# Designing a minibinder against a Phytomonas ADF-H domain

The target is an ADF-H domain-containing protein from an unclassified Phytomonas, possibly just one domain of it.

Target sequence: MIASGITLGNDVSKAMHDVRMKHTRYAVFSINSDGKEIVTTKVGPREATYDQFIEQINLNEPCYVAFDYEYVDGPLISKLLLILWIPDTAKPRIKMLYSSSFDAFACASQGFMRVQVNEAAGLEKSEIVKYIKSHSLLKVS

The binder has 77 residues and meets the target with two helices.

Starting binder: QRERSEIERIRRIERERRRRRDEIFFKIFDREYEKYKEKFKDFDPRERKKMEKAFMKFFEEQFLIFARRFHEEIFVQ

Predicted starting complex, target first:
Amino acid sequence: MIASGITLGNDVSKAMHDVRMKHTRYAVFSINSDGKEIVTTKVGPREATYDQFIEQINLNEPCYVAFDYEYVDGPLISKLLLILWIPDTAKPRIKMLYSSSFDAFACASQGFMRVQVNEAAGLEKSEIVKYIKSHSLLKVS
Amino acid sequence: QRERSEIERIRRIERERRRRRDEIFFKIFDREYEKYKEKFKDFDPRERKKMEKAFMKFFEEQFLIFARRFHEEIFVQ
């Protein structure tokens, strides 16, 4: 059951698809000013790096990010992430709005690993890789 | 065409009901947060931050419970 009354804007499913299909590296989403829908606010091209992405977003405000994260662990590993960025410093009502609205992505996020991050330290590459490894299908064995 | 239009109308009605439900929930959340701030305004800042995290976690859980009950009351009748 979808708990939130907020919906995905018309362009969000395409942005998610483009990340999944490796046409883009990432897409950033926010809840619009009237609080009714999630909209795409930024799209990063395939050549964008994770460091460039971090430098270009406002870490003081919550957002959702679809990111095709690549890292080397022996072979090159590619993992689709849906990051819920809710900084602890955000206003409580805004934090509640973003956390309660995350399930709006249920259908569009097939194949994405969901990652909630509340502090900037959790966005560090080593922490992201640690999260991926701890929640990977291979870990189950 | 006609079937798709009916499905879209039902989905629109459902979205509006969920939005109205959310408005009720957030009015309650705002009121309870003001009570929380007043109750703990004189506490040590570290303790206030810890208690605010617990407050937020509690309301995140209540949102799901409230959404389920509101849905059941509307669609079961």

The site centers on a helical stretch of the target from P92 to D103. Nearby loops supply the N-terminal residues I2 to G5, along with K36, D88, N118 and E119. All structures and binding outcomes here are computed, and none has been checked by experiment.

Each variant makes substitutions in the running best, initially the starting binder, and is compared with it.

## 1. E52Y/F59L

On binder helix 2, E52 grazes target P92 and F59 grazes target M96. Would dropping E52Y/F59L from the panel mean missing a better binder?

No, predicted binding declines. The variant cannot be placed reliably, and such faint original contacts do not explain why.

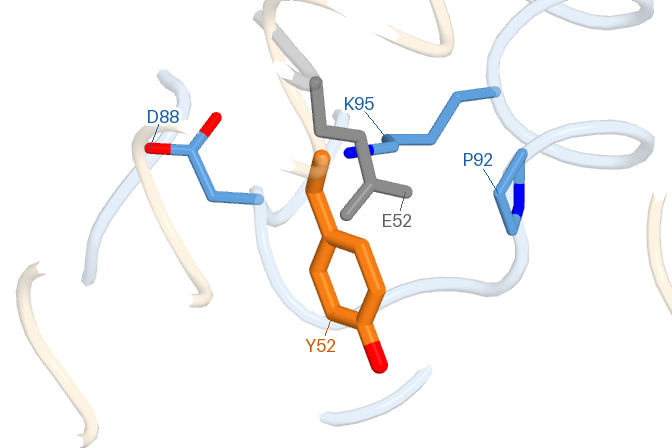
E52Y near target D88, P92 and K95, with the old side chain gray, the new one orange and target residues blue. In every panel, a dashed line is a polar contact in that particular model; the text goes by what most predictions agree on, which may be fewer bonds.

## 2. R18V/F25I

On binder helix 1, R18 hydrogen-bonds to the backbone of target S4, and F25 rests against target M96. Is predicted binding up, down or flat after R18V/F25I?

Down, with no dependable bound structure. Valine's side chain cannot hydrogen-bond and isoleucine offers less surface than phenylalanine, so either could be responsible.

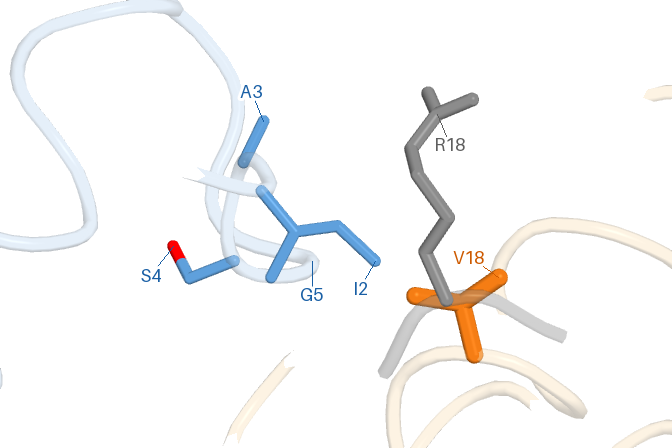
R18V beside target I2, A3, S4 and G5.

## 3. F26Y/H71D

Binder F26, on helix 1, lies against target R93, M96 and L97, while H71 on helix 2 has no lasting contact. Would F26Y/H71D tighten or loosen the modelled grip?

Tighten it, and this becomes the running best. Y26 keeps the ring's contacts and adds a hydrogen bond to target S100, while D71 brushes target I2. Binder K53 also gains a salt bridge to target E119. The added hydroxyl plausibly helps, though its effect is not isolated.

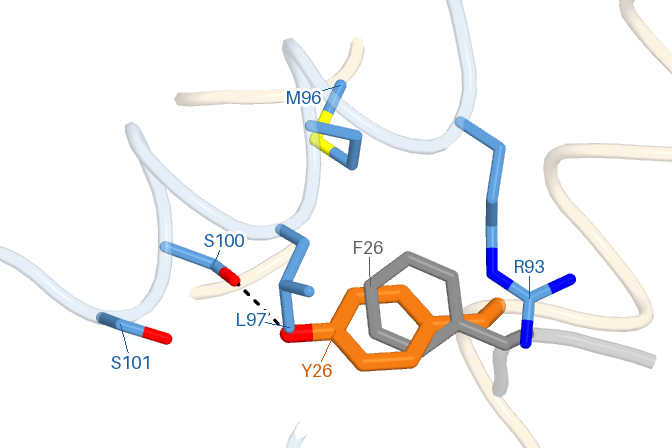
F26Y among target R93, M96, L97 and S100.

## 4. R15M/R19E/Y26L/E52D

Binder R15 touches target T7, and R19 contacts target G5, T7 and K36. Y26 holds its place by target M96 and S100, and E52 now pairs with target K95. Suppose someone calls R15M/R19E/Y26L/E52D a better binder: do you agree?

Disagree; it is predicted to bind far worse, and its placement is uncertain. Removing a ring, reversing a charge and shortening an acid may disturb several parts of the interface at once.

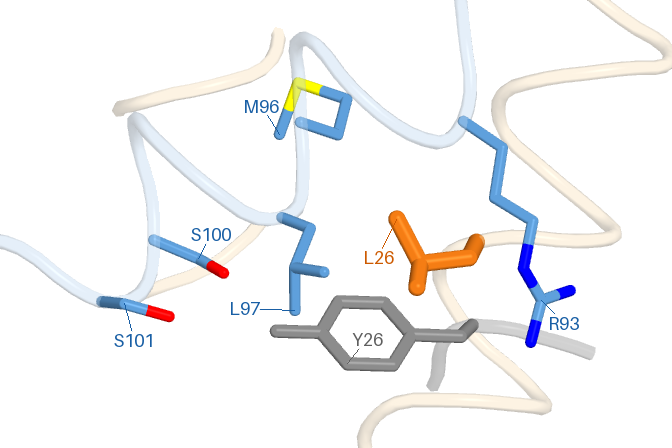
Y26L with target R93, M96, L97 and S100.

## 5. K53R/L64K

On binder helix 2, K53 forms salt bridges with target D88 and E119, and L64 skims target I2. If K53R/L64K were left out, would a better binder be missed?

Yes, keep it; predicted binding improves, making it the running best. R53 retains the salt bridges, and K64 sits more fully against target I2. Arginine's broad charged group may suit the paired acids, but lysine's long reach could matter as much.

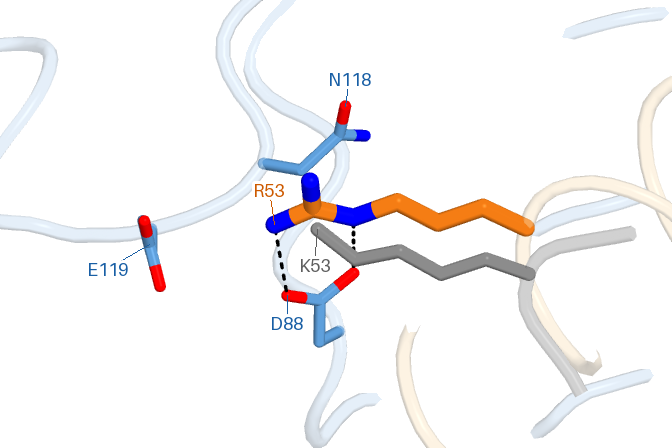
K53R facing target D88, N118 and E119.

## 6. R19Y/F63Q

Binder R19 hydrogen-bonds to the backbone of target G5 and K36, despite lying near that lysine's positive charge. F63, on helix 2, covers target S100. Does R19Y/F63Q send predicted binding up, down or nowhere?

Sharply down. Y19 stays against target G5 and K36 without the hydrogen bonds, Q63 hydrogen-bonds to target S100, and binder R18 loses hold of target A3 and S4. Relieving the repulsion apparently cannot repay the lost backbone bonds and aromatic packing.

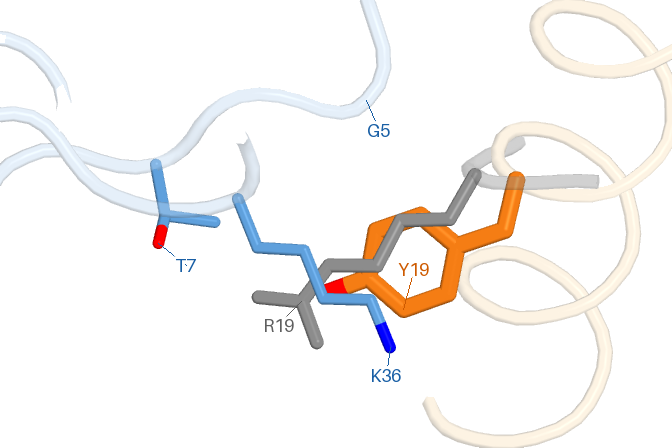
R19Y next to target G5, T7 and K36.

## 7. Y33W/F63L

Binder Y33, on helix 1, leans on target P92, and F63 meets target S100. Should Y33W/F63L make the predicted grip tighter or looser?

Much looser. W33 still meets target P92, L63 contacts target M96 instead of S100, and binder K64 leaves target I2. Both variants lacking F63 fare badly, suggesting that its ring matters, although each carries another substitution.

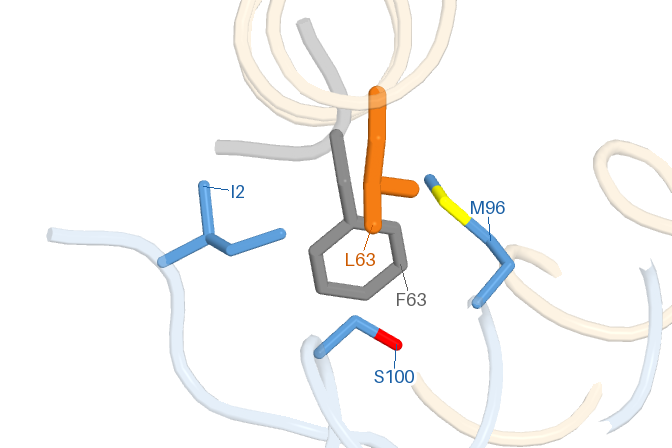
F63L near target I2, M96 and S100.

## 8. R18M/D22Q

On binder helix 1, R18 lies along target A3 and S4, hydrogen-bonding to the S4 backbone. D22 bonds to the backbone of target G5. Would you agree that R18M/D22Q beats the running best?

Disagree; predicted binding is far weaker. M18 touches target M1 and G5, and Q22 touches target S4, but neither keeps its backbone bond. This exposed loop seems to need well-placed polar partners more than simple contact.

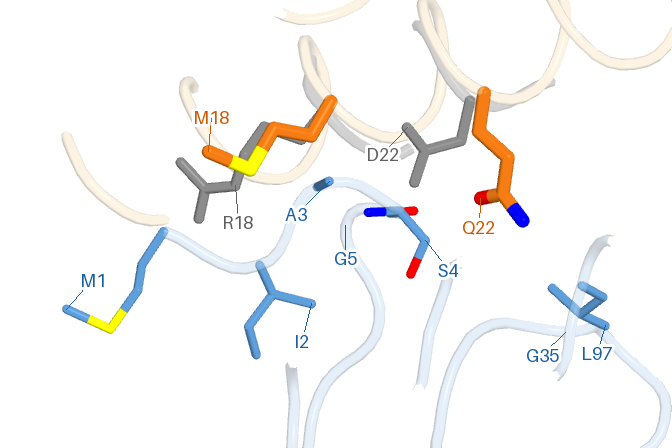
R18M/D22Q along target M1 to G5.

## 9. R15K/D22Y

Binder R15 now touches target G5 and hydrogen-bonds to the backbone of target S4 and I6, while D22 bonds to the G5 backbone. Would discarding R15K/D22Y cost us a better binder?

No, drop it; predicted binding falls steeply. K15 only brushes target T7. Y22 spreads over target A3 to G5 and bonds to the A3 backbone, but binder R18 loses its contacts there. The ring may displace R18, and lysine cannot copy arginine's hydrogen-bond geometry.

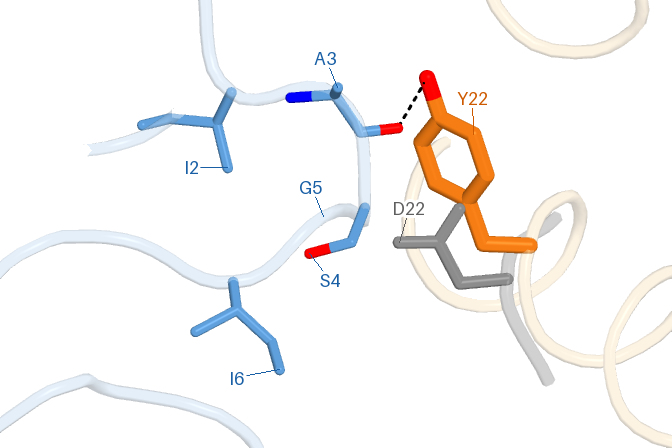
D22Y beside target I2 to I6.

## 10. F25Y/Y33L/E52Q/R53A

Binder F25 and Y33 rest on target M96 and P92, respectively. Binder E52 pairs with target K95, and R53 with target D88 and E119. Where does F25Y/Y33L/E52Q/R53A take predicted binding: up, down or flat?

Far down, with no trustworthy bound arrangement. Neutralizing positions 52 and 53 rules out their salt bridges, a likely cost, though the altered aromatic positions may contribute.

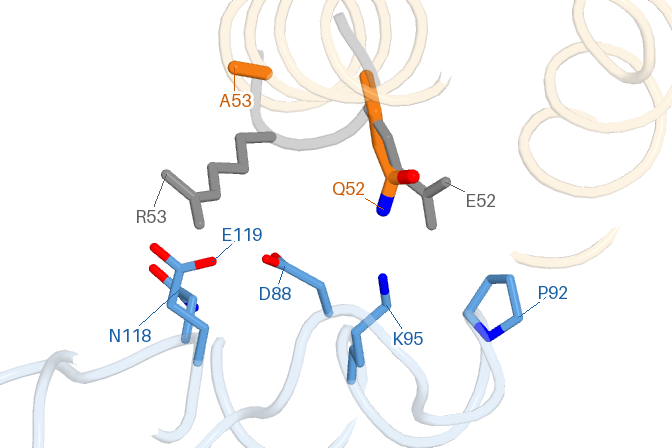
R53A and E52Q, laid onto the earlier design's pose, near target D88, K95 and E119.

## 11. E60A/A67Q

On binder helix 2, E60 touches target S99 and A67 touches target I2. Does E60A/A67Q strengthen or weaken the modelled hold?

Strengthen it, giving a new running best with a shifted pose. A60 nestles against target S99 and S100, while Q67 skims target S4 and G5. Binder R21 gains a bond to the target S4 backbone and R53 reaches target N118, although R18 gives up earlier contacts. A small residue at 60 may let the helices settle closer.

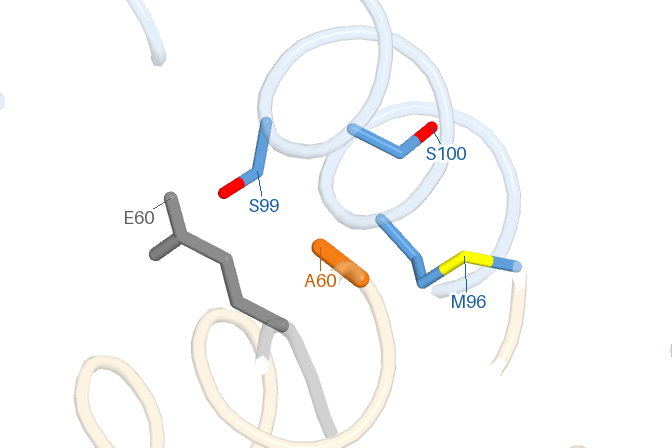
E60A against target M96, S99 and S100.

## 12. I10A/E47T

Neither I10 on binder helix 1 nor E47 on helix 2 makes lasting contact with the target. Is it fair to call I10A/E47T a better binder?

No, it is predicted to be about equal, so the running best stays. The new side chains also stay clear of the target, which probably explains the indifference.

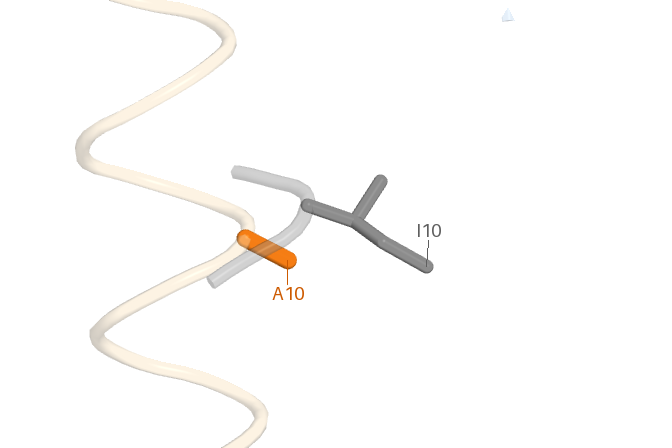
I10A, with no target residue close enough to draw.

## 13. E8A/E14I/M56I/F59E

E8 and E14 on binder helix 1 have no stable target contact. On helix 2, M56 sits against target P92, K95 and M96, and F59 grazes M96. Would skipping E8A/E14I/M56I/F59E mean overlooking a better binder?

Yes, it is predicted to bind better and becomes the running best. I14 adds a hydrophobic contact with target I2, and I56 preserves methionine's contacts. A8 remains away from the target, and E59 is still peripheral. The new isoleucine pairing is a plausible source of the gain, but no substitution is tested alone.

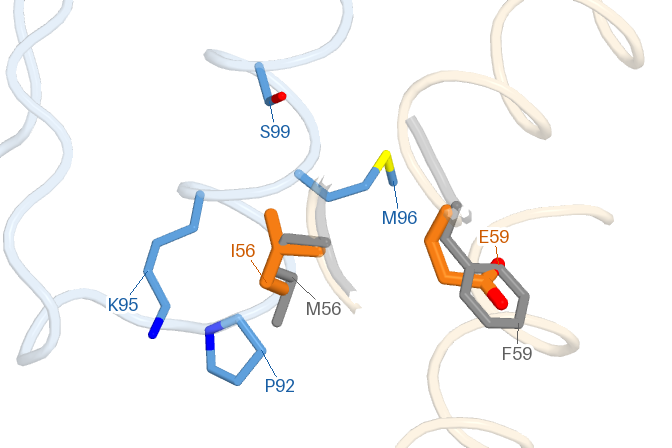
M56I/F59E near target P92, K95, M96 and S99.

## 14. I56F/D71E

Binder I56 fits against target P92, K95 and M96, and D71 now touches target S4. After I56F/D71E, does predicted binding rise, fall or hold?

It falls a long way, and the binder cannot be positioned with confidence. A rigid ring may crowd a spot that accepts methionine and isoleucine, though the longer acid at 71 could share the blame.

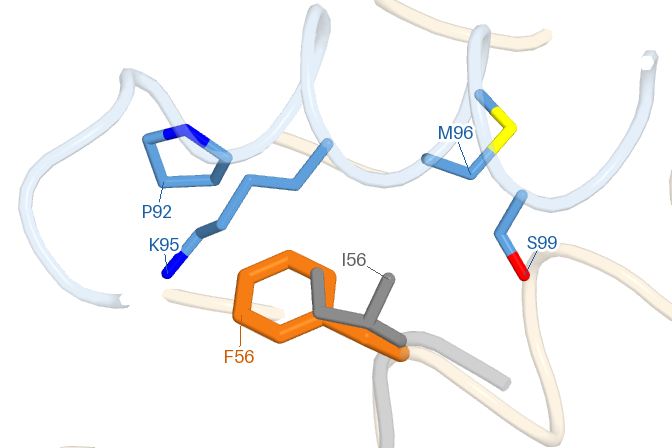
I56F, laid onto the earlier design's pose, by target P92, K95 and M96.

## 15. E47T/Q67N/D71N/F75A

On binder helix 2, Q67 skims target S4 and G5, D71 touches S4, and E47 and F75 have no persistent contact. Would E47T/Q67N/D71N/F75A tighten or loosen the predicted grip?

Loosen it greatly, leaving no reliable placement. E47T was tolerated in variant 12, which points toward the other substitutions, but their sparse contacts do not explain so large a loss.

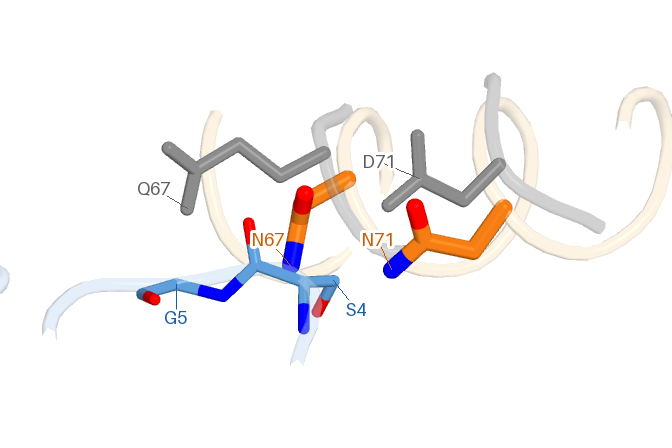
D71N and Q67N, laid onto the earlier design's pose, near target S4 and G5.

## 16. A60T/F63W

Binder A60 sits against target S99 and S100, and F63 against target M96 and S100. Someone claims A60T/F63W outdoes the running best: agree or disagree?

Disagree; predicted binding is far worse, and the pose shifts. T60 hydrogen-bonds to target K91, while W63 bonds to the target T89 backbone and lies along A90 to P92. Binder R18 and R21 lose their bonds to the target's N-terminal loop. The extra bulk probably fits poorly at the original spot.

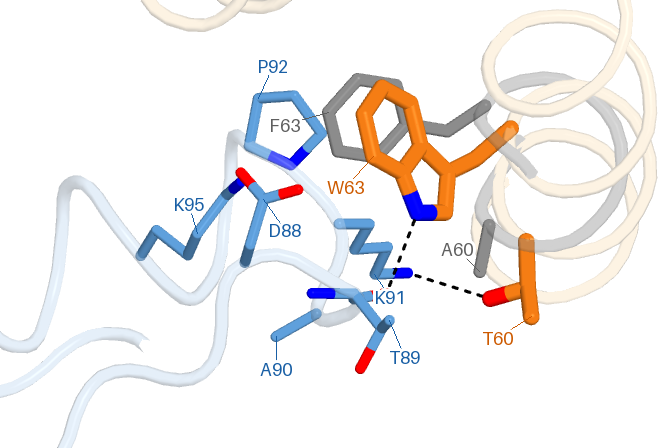
F63W and A60T, with the old binder laid onto the new pose, near target T89 to P92.

## What this target wants

Variant 13 is the best overall, with a confidently modelled interface and far better predicted binding than the start. It carries the substitutions from variants 3, 5, 11 and 13.

Final binder: QRERSEIARIRRIIRERRRRRDEIFYKIFDREYEKYKEKFKDFDPRERKKMERAFIKFEAEQFKIFQRRFDEEIFVQ

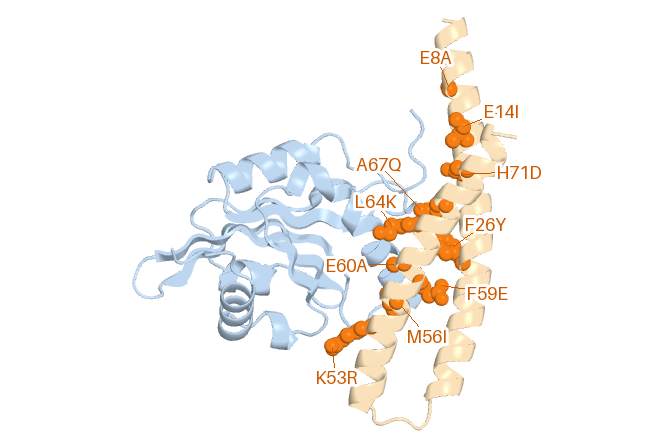
The whole final complex, with the target pale blue, the binder pale orange and side chains that differ from the start as orange spheres.

Because substitutions came in groups, preferences at single positions are inferences. The predictions favor binder aromatics F25, Y26, F29, Y33 and F63 around target P92, R93, M96 and S100. Y26 remains there, although its hydrogen bond to S100 does not survive into the final model. Beside these rings, the favored residues are an aliphatic one at 56 and a small one at 60.

Around that core, the models favor complementary charges. Binder acids D22, D30 and E52 meet target K36, R93 and K95, respectively. Binder R53 pairs with target D88 and E119, K49 with E119, and K64 with D103. At the target's N-terminal loop, they favor backbone hydrogen bonds from binder R18 and R21, with hydrophobic I14 against target I2.

The predictions argue against adding bulk at binder positions 56 and 60, replacing F63, neutralizing the salt bridges, or trading the loop's polar partners for hydrophobic side chains.